# A nanobody against a helical face of a Brevibacillus DUF2935 protein

A leucine, one residue from the end of the chain, offered a hydrophobic foothold on the DUF2935 domain-containing protein from Brevibacillus. Nanobody mutants directed at this site were ranked in turn against the baseline, the best design so far. All structures and binding effects were computed rather than measured, and may be mistaken.

Target sequence: MEKYWDVMRGMIGLSTTCGEAIELLHERLHQNQIHEMAYLMADIADACNQLEKSTGMISPFLLKDNRLEELTKFRTEILEKLVGAFEQLDQVLAIQVLSSQMIPLQKEWQEEMTRTVVPHVLS

Starting nanobody: QLQLVESGGGLVQAGGSLRLSCTASGSTFFMGWFRQGPGKEREFVAVIEMSSGIKYYVDSVKGRFTISRDNAKNTLYLQMNSLKSEDTAVYYCAALDQVGGSYYTYWGKGTRVTVSS

Here is the predicted structure of the unmutated complex.
């Protein structure tokens, strides 16, 4: 049991920094060329992949009505769109995907984690 | 080691209000409130992510309690309105923080809230 709480605590920390990085990328793309932000995009992609793996590890211990796995799948789909925009150097599309899809989805994901995971980790 | 100090507890009549505070000795990822009523197990009340302000409340306090924070002061607040006798409890501040690559939950000593009819 304590082993899975360490995974959950790690997810909480990584999710926080991932959300901050997503907001930063959106801000920076308004002032910088998209190719200059590839390092931050790579960091975001790595974090999303790690959060997906960790979500799968803790899934058996979550409430059956939680939406974390569903929201994680949506985030992966949006991430693919965002990576594609970076590969095509399509700055307008990257900004649009961030503002209309990734940022709202990440907020929803963090809200669900705060609802289903955090109270147990704190207790 | 992270230190948490609660304040603001006291005696209040039903329907009244109290504001609890909890000051942390350093920054944290999450802070929250738990409470333990007479003869009951400790229960979750509310939690907030310190960086984003994302919040969650137990159903029994939704609409009556508001959790908030002041990151400059490392301080957590709980505004309790429309208090009921069942809100009588010792209220504990909790925080999640990282030490040496591991995450730990820290607890305050608690502050007593008594709601009289």
């Amino acid at each position: 049991m304590e082993k899975y709480w360490d995974v959950m605590r790690g997810m909480i920390g990584l999710s926080t920094t991932c959300g901050e990085a997503i907001e930063l990328l959106h801000e920076r793309l308004h002032q910088n060329q998209i190719h200059e932000m590839a390092y931050l995009m790579a960091d975001i992609a790595d974090a999303c992949n790690q959060l997906e793996k960790s979500t799968g590890m803790i899934s058996p211990f979550l409430l059956k009505d939680n939406r974390l796995e569903e929201l994680t799948k949506f985030r992966t789909e949006i991430l693919e769109k965002l990576v594609g925009a970076f590969e095509q150097l399509d700055q307008v599309l990257a900004i649009q995907v961030l503002s209309s899809q990734m940022i709202p989805l990440q907020k929803e994901w963090q809200e669900e984690m705060t609802r289903t995971v955090v109270p147990h980790v704190l207790s | 080691q992270l230190q948490l100090v609660e304040s603001g507890g006291g005696l209040v009549q039903a329907g009244g209000s109290l504001r609890l505070s909890c000051t942390a000795s350093g920054s944290t990822f999450f802070m929250g409130w738990f409470r333990q009523g007479p003869g009951k197990e400790r229960e979750f009340v509310a939690v907030i992510e310190m960086s984003s302000g994302i919040k969650y409340y137990v159903d029994s306090v939704k609409g009556r309690f508001t959790i908030s924070r002041d990151n400059a002061k490392n301080t957590l607040y709980l505004q309790m309105n429309s208090l009921k006798s069942e809100d009588t409890a010792v209220y504990y501040c909790a925080a999640l923080d990282q030490v040496g690559g591991s995450y730990y939950t820290y607890w305050g000593k608690g502050t007593r809230v008594t709601v009289s009819s």

Numbering runs sequentially along each chain, without an antibody scheme. The target's leucine, Leu122, formed a nonpolar patch with Ile12, Val118, Pro119 and Val121, while Thr16, Glu20, Gln110 and Thr114 supplied polar groups. All mutations were in the nanobody.

## 1. Alanine 95 to methionine

Changing alanine 95 to methionine was disfavored by the calculation. Alanine had only grazed target Leu122, and the mutant could not be placed reliably. There may have been too little room for a long side chain.

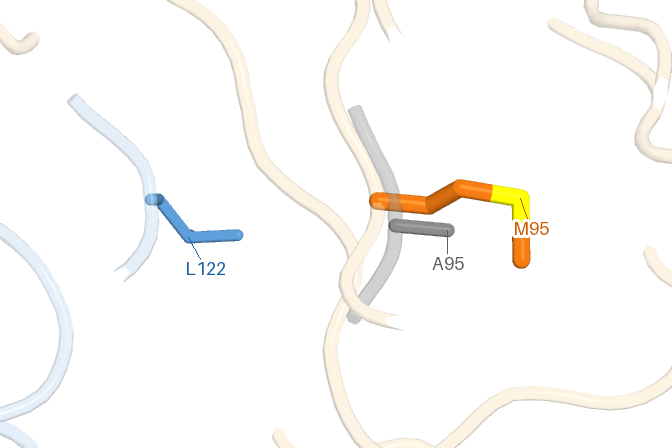
Alanine 95 (gray) to methionine (orange), with target Leu122 (blue). Dashes in these pictures mark polar contacts in a single prediction; the description keeps to bonds found in a majority of the models.

## 2. Glutamate 49 to leucine

The glutamate 49 to leucine mutant underperformed in silico. Glutamate had hydrogen-bonded to target Thr16 and Gln110, which a leucine side chain cannot do. No dependable pose emerged, suggesting that this spot needed a polar partner.

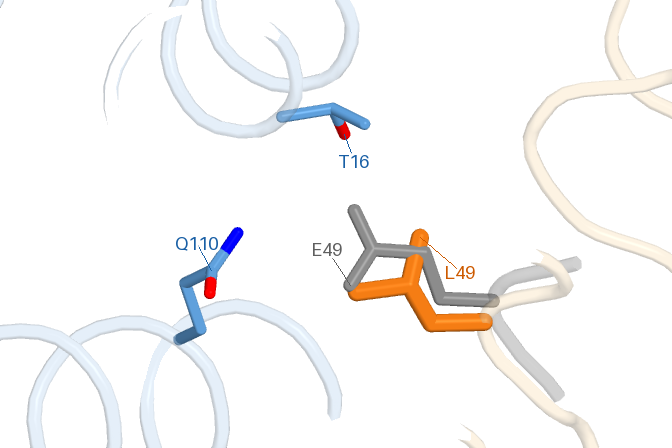
Glutamate 49 to leucine, with target Thr16 and Gln110.

## 3. Threonine 105 to tyrosine

Mutating threonine 105 to tyrosine brought a predicted loss. Threonine had hydrogen-bonded to the backbone of target Val121 and Leu122. The mutant's placement was uncertain, but its hydroxyl probably reached too far to do the same.

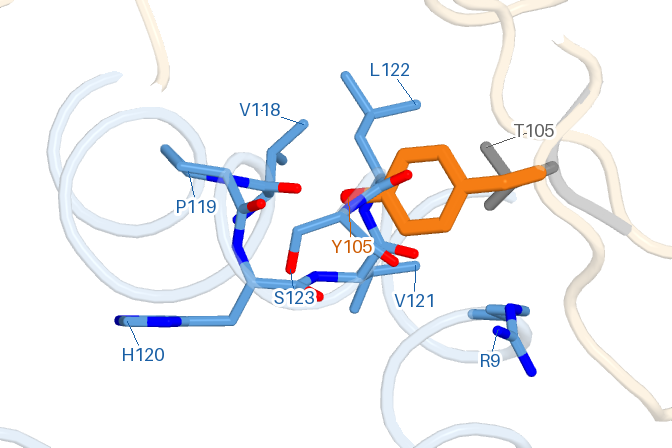
Threonine 105 to tyrosine, overlaid on the earlier design's pose, with target Arg9 and Val118 through Ser123.

## 4. Phenylalanine 30 to tyrosine

Phenylalanine 30 to tyrosine was favored by the calculation and entered the baseline. The ring still lay against target Ile12 and Val118, and now also touched and hydrogen-bonded to Thr114. Tyrosine apparently suited this boundary between nonpolar and polar surface.

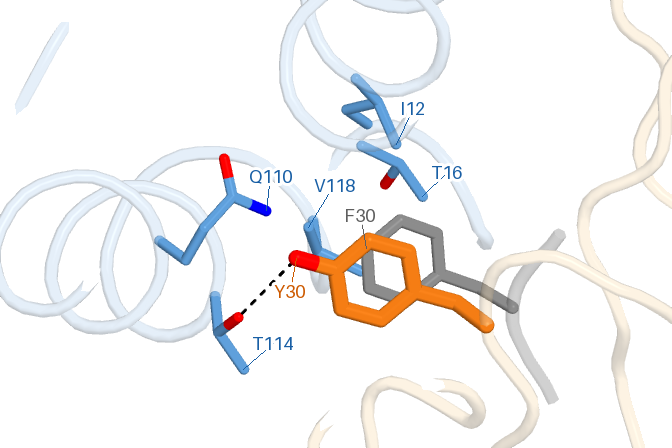
Phenylalanine 30 to tyrosine, with target Ile12, Thr114 and Val118.

## 5. Glutamate 49 to glutamine

Glutamate 49 to glutamine left predicted binding about the same, and glutamate stayed. The hydrogen bonds to target Thr16 and Gln110 faded to glancing contacts, while binder Thr105 gained one to the target's Leu122 backbone. Given the leucine result, polarity seemed to matter more than charge.

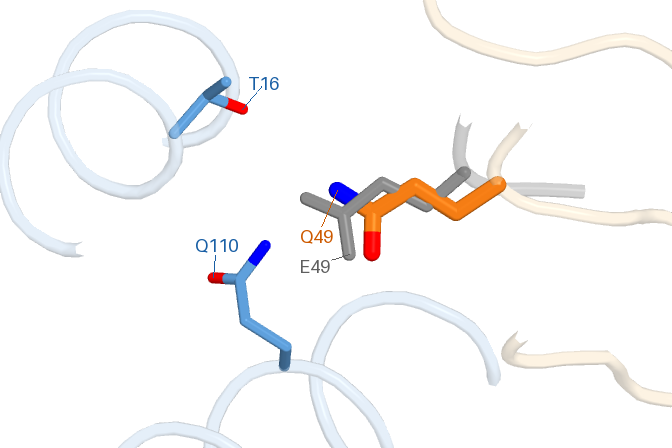
Glutamate 49 to glutamine, with target Thr16 and Gln110.

## 6. Tyrosine 30 to isoleucine

The tyrosine 30 to isoleucine mutant was expected to be a weaker binder. Isoleucine touched target Ile12, Val118 and Leu122 but gave up Thr114. A new hydrogen bond from binder Ser51 to target Glu20 apparently did not compensate.

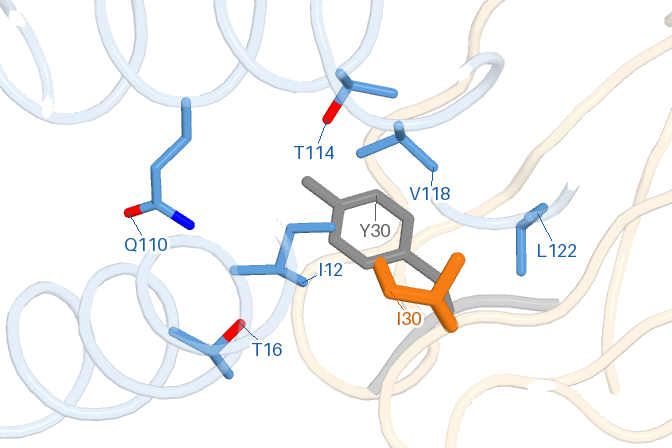
Tyrosine 30 to isoleucine, with target Ile12, Thr114, Val118 and Leu122.

## 7. Tyrosine 30 to valine

Tyrosine 30 to valine roughly matched the baseline in silico and was not adopted. Valine retained target Ile12 and Val118, while binder Ser51 gained packing and a hydrogen bond with target Glu20. The bond to target Thr114 thus seemed dispensable, and the contacts did not clearly explain valine's advantage over isoleucine.

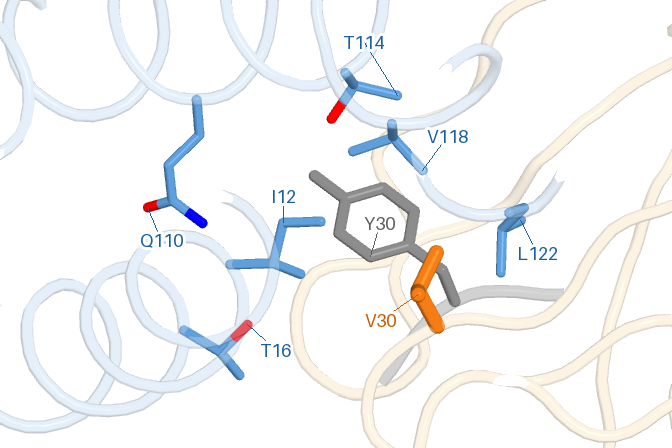
Tyrosine 30 to valine, with target Ile12, Thr114 and Val118.

## 8. Tyrosine 30 to asparagine

Replacing tyrosine 30 with asparagine produced a predicted loss. Of tyrosine's target partners, only Val118 remained. A short polar amide was probably a poor match for target Ile12, which every other residue tried here had touched.

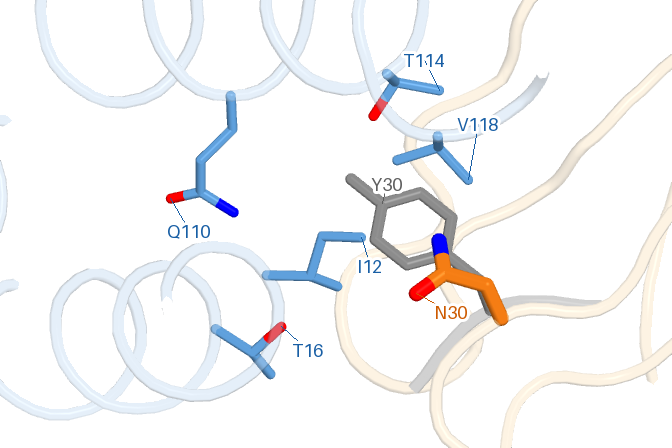
Tyrosine 30 to asparagine, with target Ile12, Thr114 and Val118.

## 9. Leucine 96 to glutamate

Leucine 96 to glutamate was strongly disfavored by the calculation. Leucine had rested against target Arg9 and Ile12, whereas the mutant yielded no trustworthy complex. Burying a charge beside nonpolar surface probably cost more than the nearby arginine could repay.

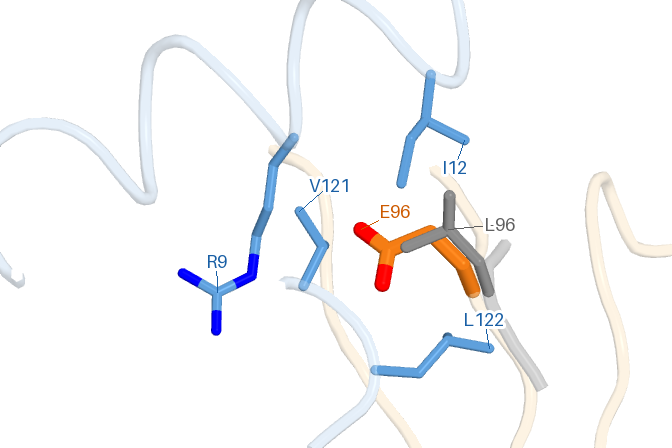
Leucine 96 to glutamate, with target Arg9, Ile12, Val121 and Leu122.

## 10. Phenylalanine 29 to isoleucine

The phenylalanine 29 to isoleucine mutant outperformed the baseline in silico and replaced it. Contact shifted from target Gly13 to Thr16. Binder Glu49 also settled against that threonine, and binder Ser51 hydrogen-bonded to target Glu20. A smaller side chain may have let the binder sit closer to this helix.

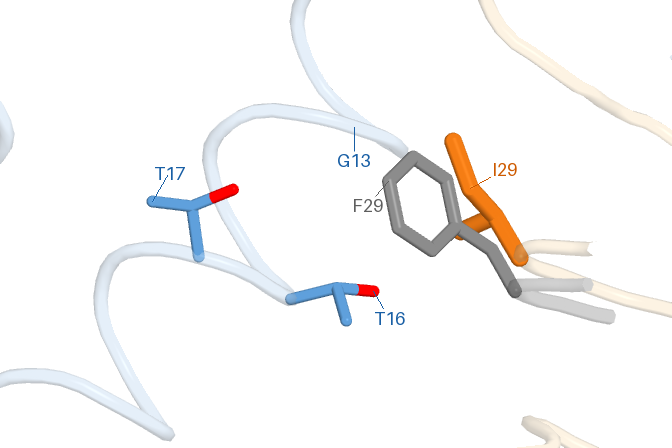
Phenylalanine 29 to isoleucine, with target Gly13, Thr16 and Thr17.

## 11. Serine 51 to lysine

Serine 51 to lysine made no appreciable predicted difference, so serine remained. Lysine formed a salt bridge with target Glu20, and binder Leu96 reached target Val121. However, binder Ile29 and Glu49 lost packing against target Thr16, as did binder Val47 against target Val118, possibly cancelling the benefit.

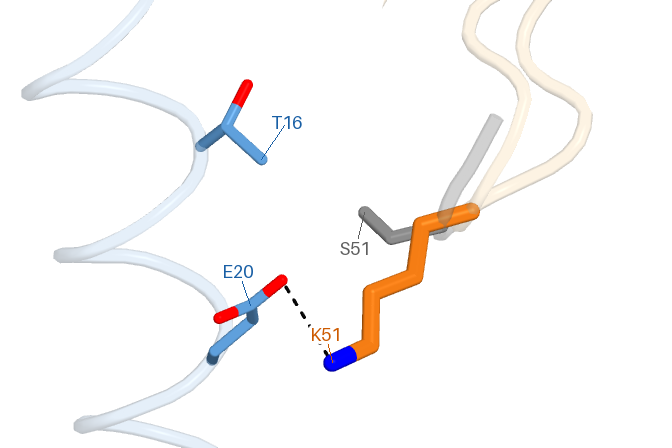
Serine 51 to lysine, with target Thr16 and Glu20.

## 12. Aspartate 97 to histidine

Aspartate 97 to histidine gave a predicted gain and was carried forward. Neither residue touched the target consistently, although binder Ser51 gained packing against target Glu20. Direct contacts did not explain the result; altered loop shape or charge may have contributed.

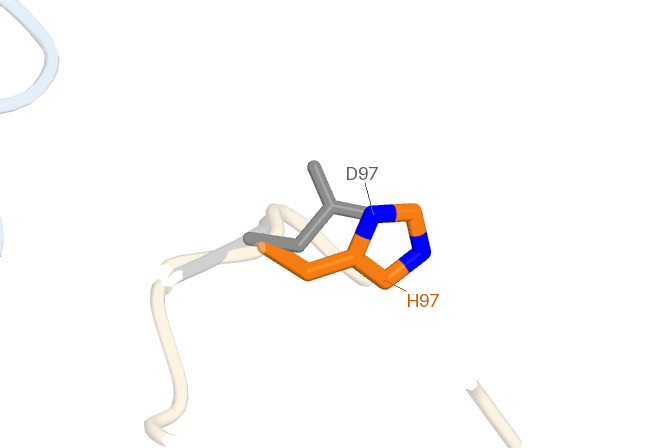
Aspartate 97 to histidine, with no target residue near enough to draw.

## 13. Isoleucine 29 to leucine

Isoleucine 29 to leucine was neutral in the calculation and was set aside. Leucine kept target Thr16 and exchanged Gly13 for Ile12, while binder Glu49, Ser51 and Tyr56 lost some packing. Either branched shape seemed acceptable.

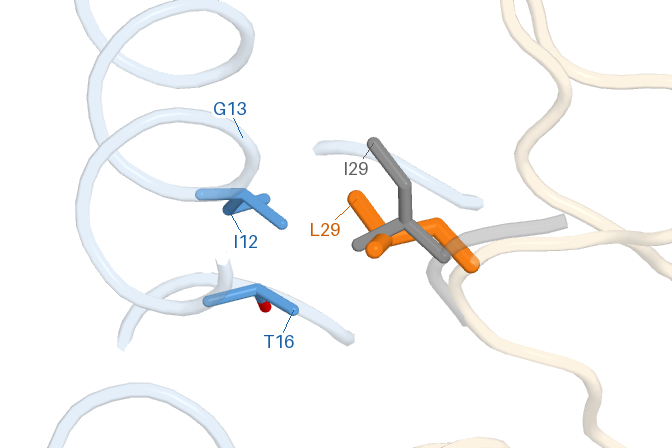
Isoleucine 29 to leucine, with target Ile12, Gly13 and Thr16.

## 14. Tyrosine 103 to leucine

The tyrosine 103 to leucine mutant was expected to be a stronger binder and became the baseline. Leucine kept target Arg9 but traded Gly10 and Gly13 for Ile12, plausibly a better hydrophobic partner than glycines, which lack side chains. Binder Leu96 meanwhile left target Arg9 for Val121 and Leu122.

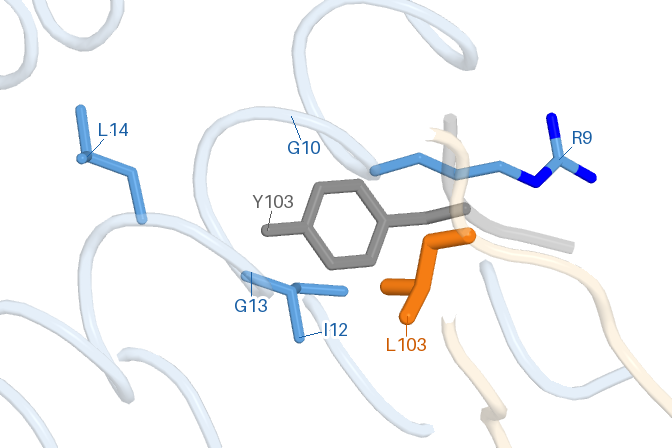
Tyrosine 103 to leucine, with target Arg9, Gly10, Ile12 and Gly13.

## 15. Isoleucine 29 to valine

Shortening isoleucine 29 to valine left computed binding essentially unchanged, and isoleucine was retained. Both rested on target Thr16, so the extra carbon appeared to contribute little.

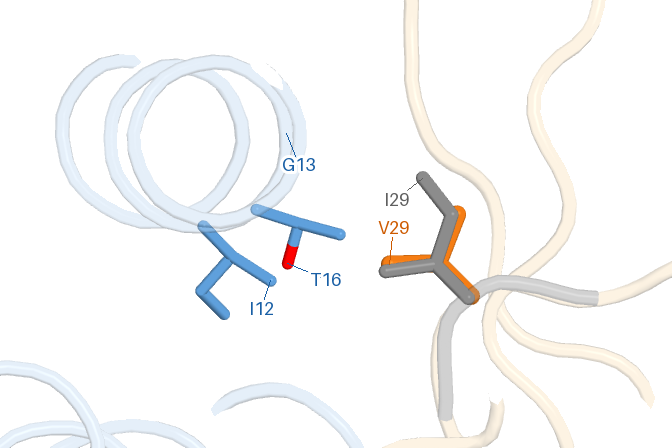
Isoleucine 29 to valine, with target Ile12, Gly13 and Thr16.

## 16. Isoleucine 54 to valine

Isoleucine 54 to valine performed on a par with the baseline in silico and was not kept. Both residues lay against target Gln110, Glu111 and Thr114. Binder Tyr30 gained a hydrogen bond to target Gln110, and binder Glu49 gained packing there, without evident benefit.

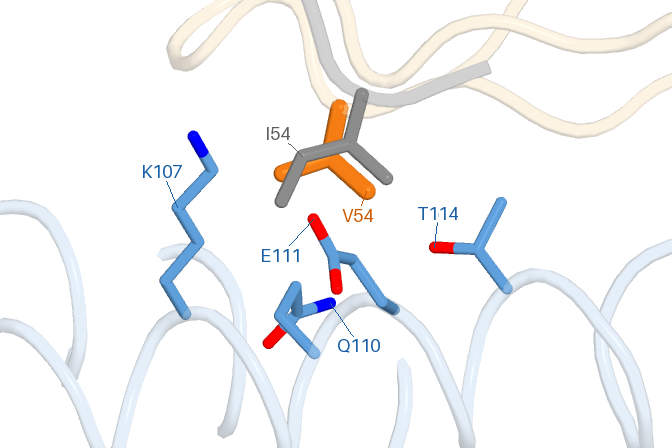
Isoleucine 54 to valine, with target Lys107, Gln110, Glu111 and Thr114.

## 17. Serine 51 to asparagine

The serine 51 to asparagine mutant underperformed in silico. Serine had packed against target Glu20, whereas asparagine hydrogen-bonded to it. This left the loss unexplained, though exposed hydrogen bonds often add little because water competes for them.

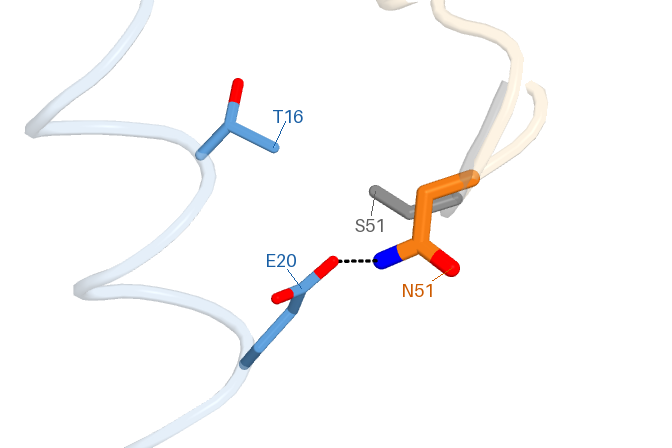
Serine 51 to asparagine, with target Thr16 and Glu20.

## 18. Leucine 96 to phenylalanine

Leucine 96 to phenylalanine was favored by the calculation and adopted. The ring met the same target residues, Ile12, Val121 and Leu122, perhaps covering them more fully. Binder Tyr30 and Glu49 gained contacts with target Gln110, and binder Ala94 replaced Val47 against target Leu122. Binder Thr105 lost its hydrogen bond to the target's Val121 backbone.

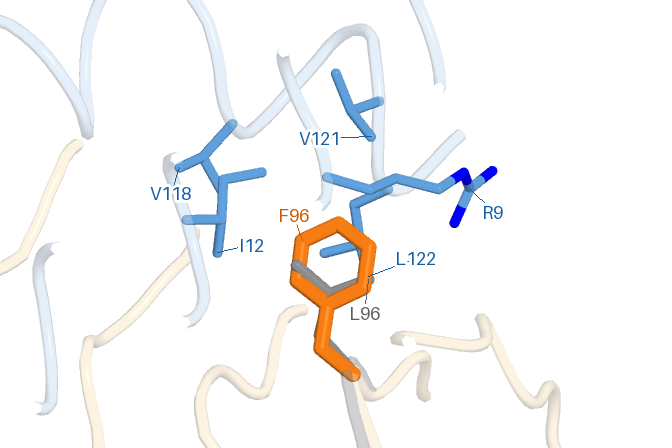
Leucine 96 to phenylalanine, with target Ile12, Val121 and Leu122.

## The resulting design

The best design combined Ile29, Tyr30, Phe96, His97 and Leu103. It was expected to be a far stronger binder than the start, and its interface was modelled with confidence.

Final nanobody: QLQLVESGGGLVQAGGSLRLSCTASGSTIYMGWFRQGPGKEREFVAVIEMSSGIKYYVDSVKGRFTISRDNAKNTLYLQMNSLKSEDTAVYYCAAFHQVGGSLYTYWGKGTRVTVSS

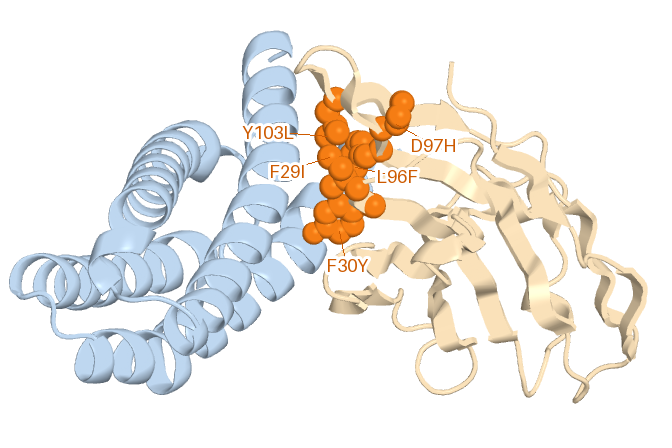
The whole final complex, with the target pale blue, the binder pale orange and side chains that differ from the start as orange spheres.

## What this target wants from a binder

The predictions favored hydrophobic cover for target Ile12, Val118, Val121 and Leu122, supplied by phenylalanine at binder position 96, leucine at 103 and tyrosine at 30, where valine did about as well. Binder Phe34, Phe44, Tyr56 and Trp107 also met the target's C-terminal stretch but were never varied.

Elsewhere on the binder, the calculation preferred a branched aliphatic residue at 29, glutamate or glutamine at 49, and histidine over aspartate at 97. It accepted isoleucine or valine at 54, and serine or lysine at 51.

Above all, the predictions argued against a negative charge at binder position 96. They also disfavored bulky replacements for Ala95 and Thr105, leucine at 49, isoleucine or asparagine at 30, and asparagine at 51.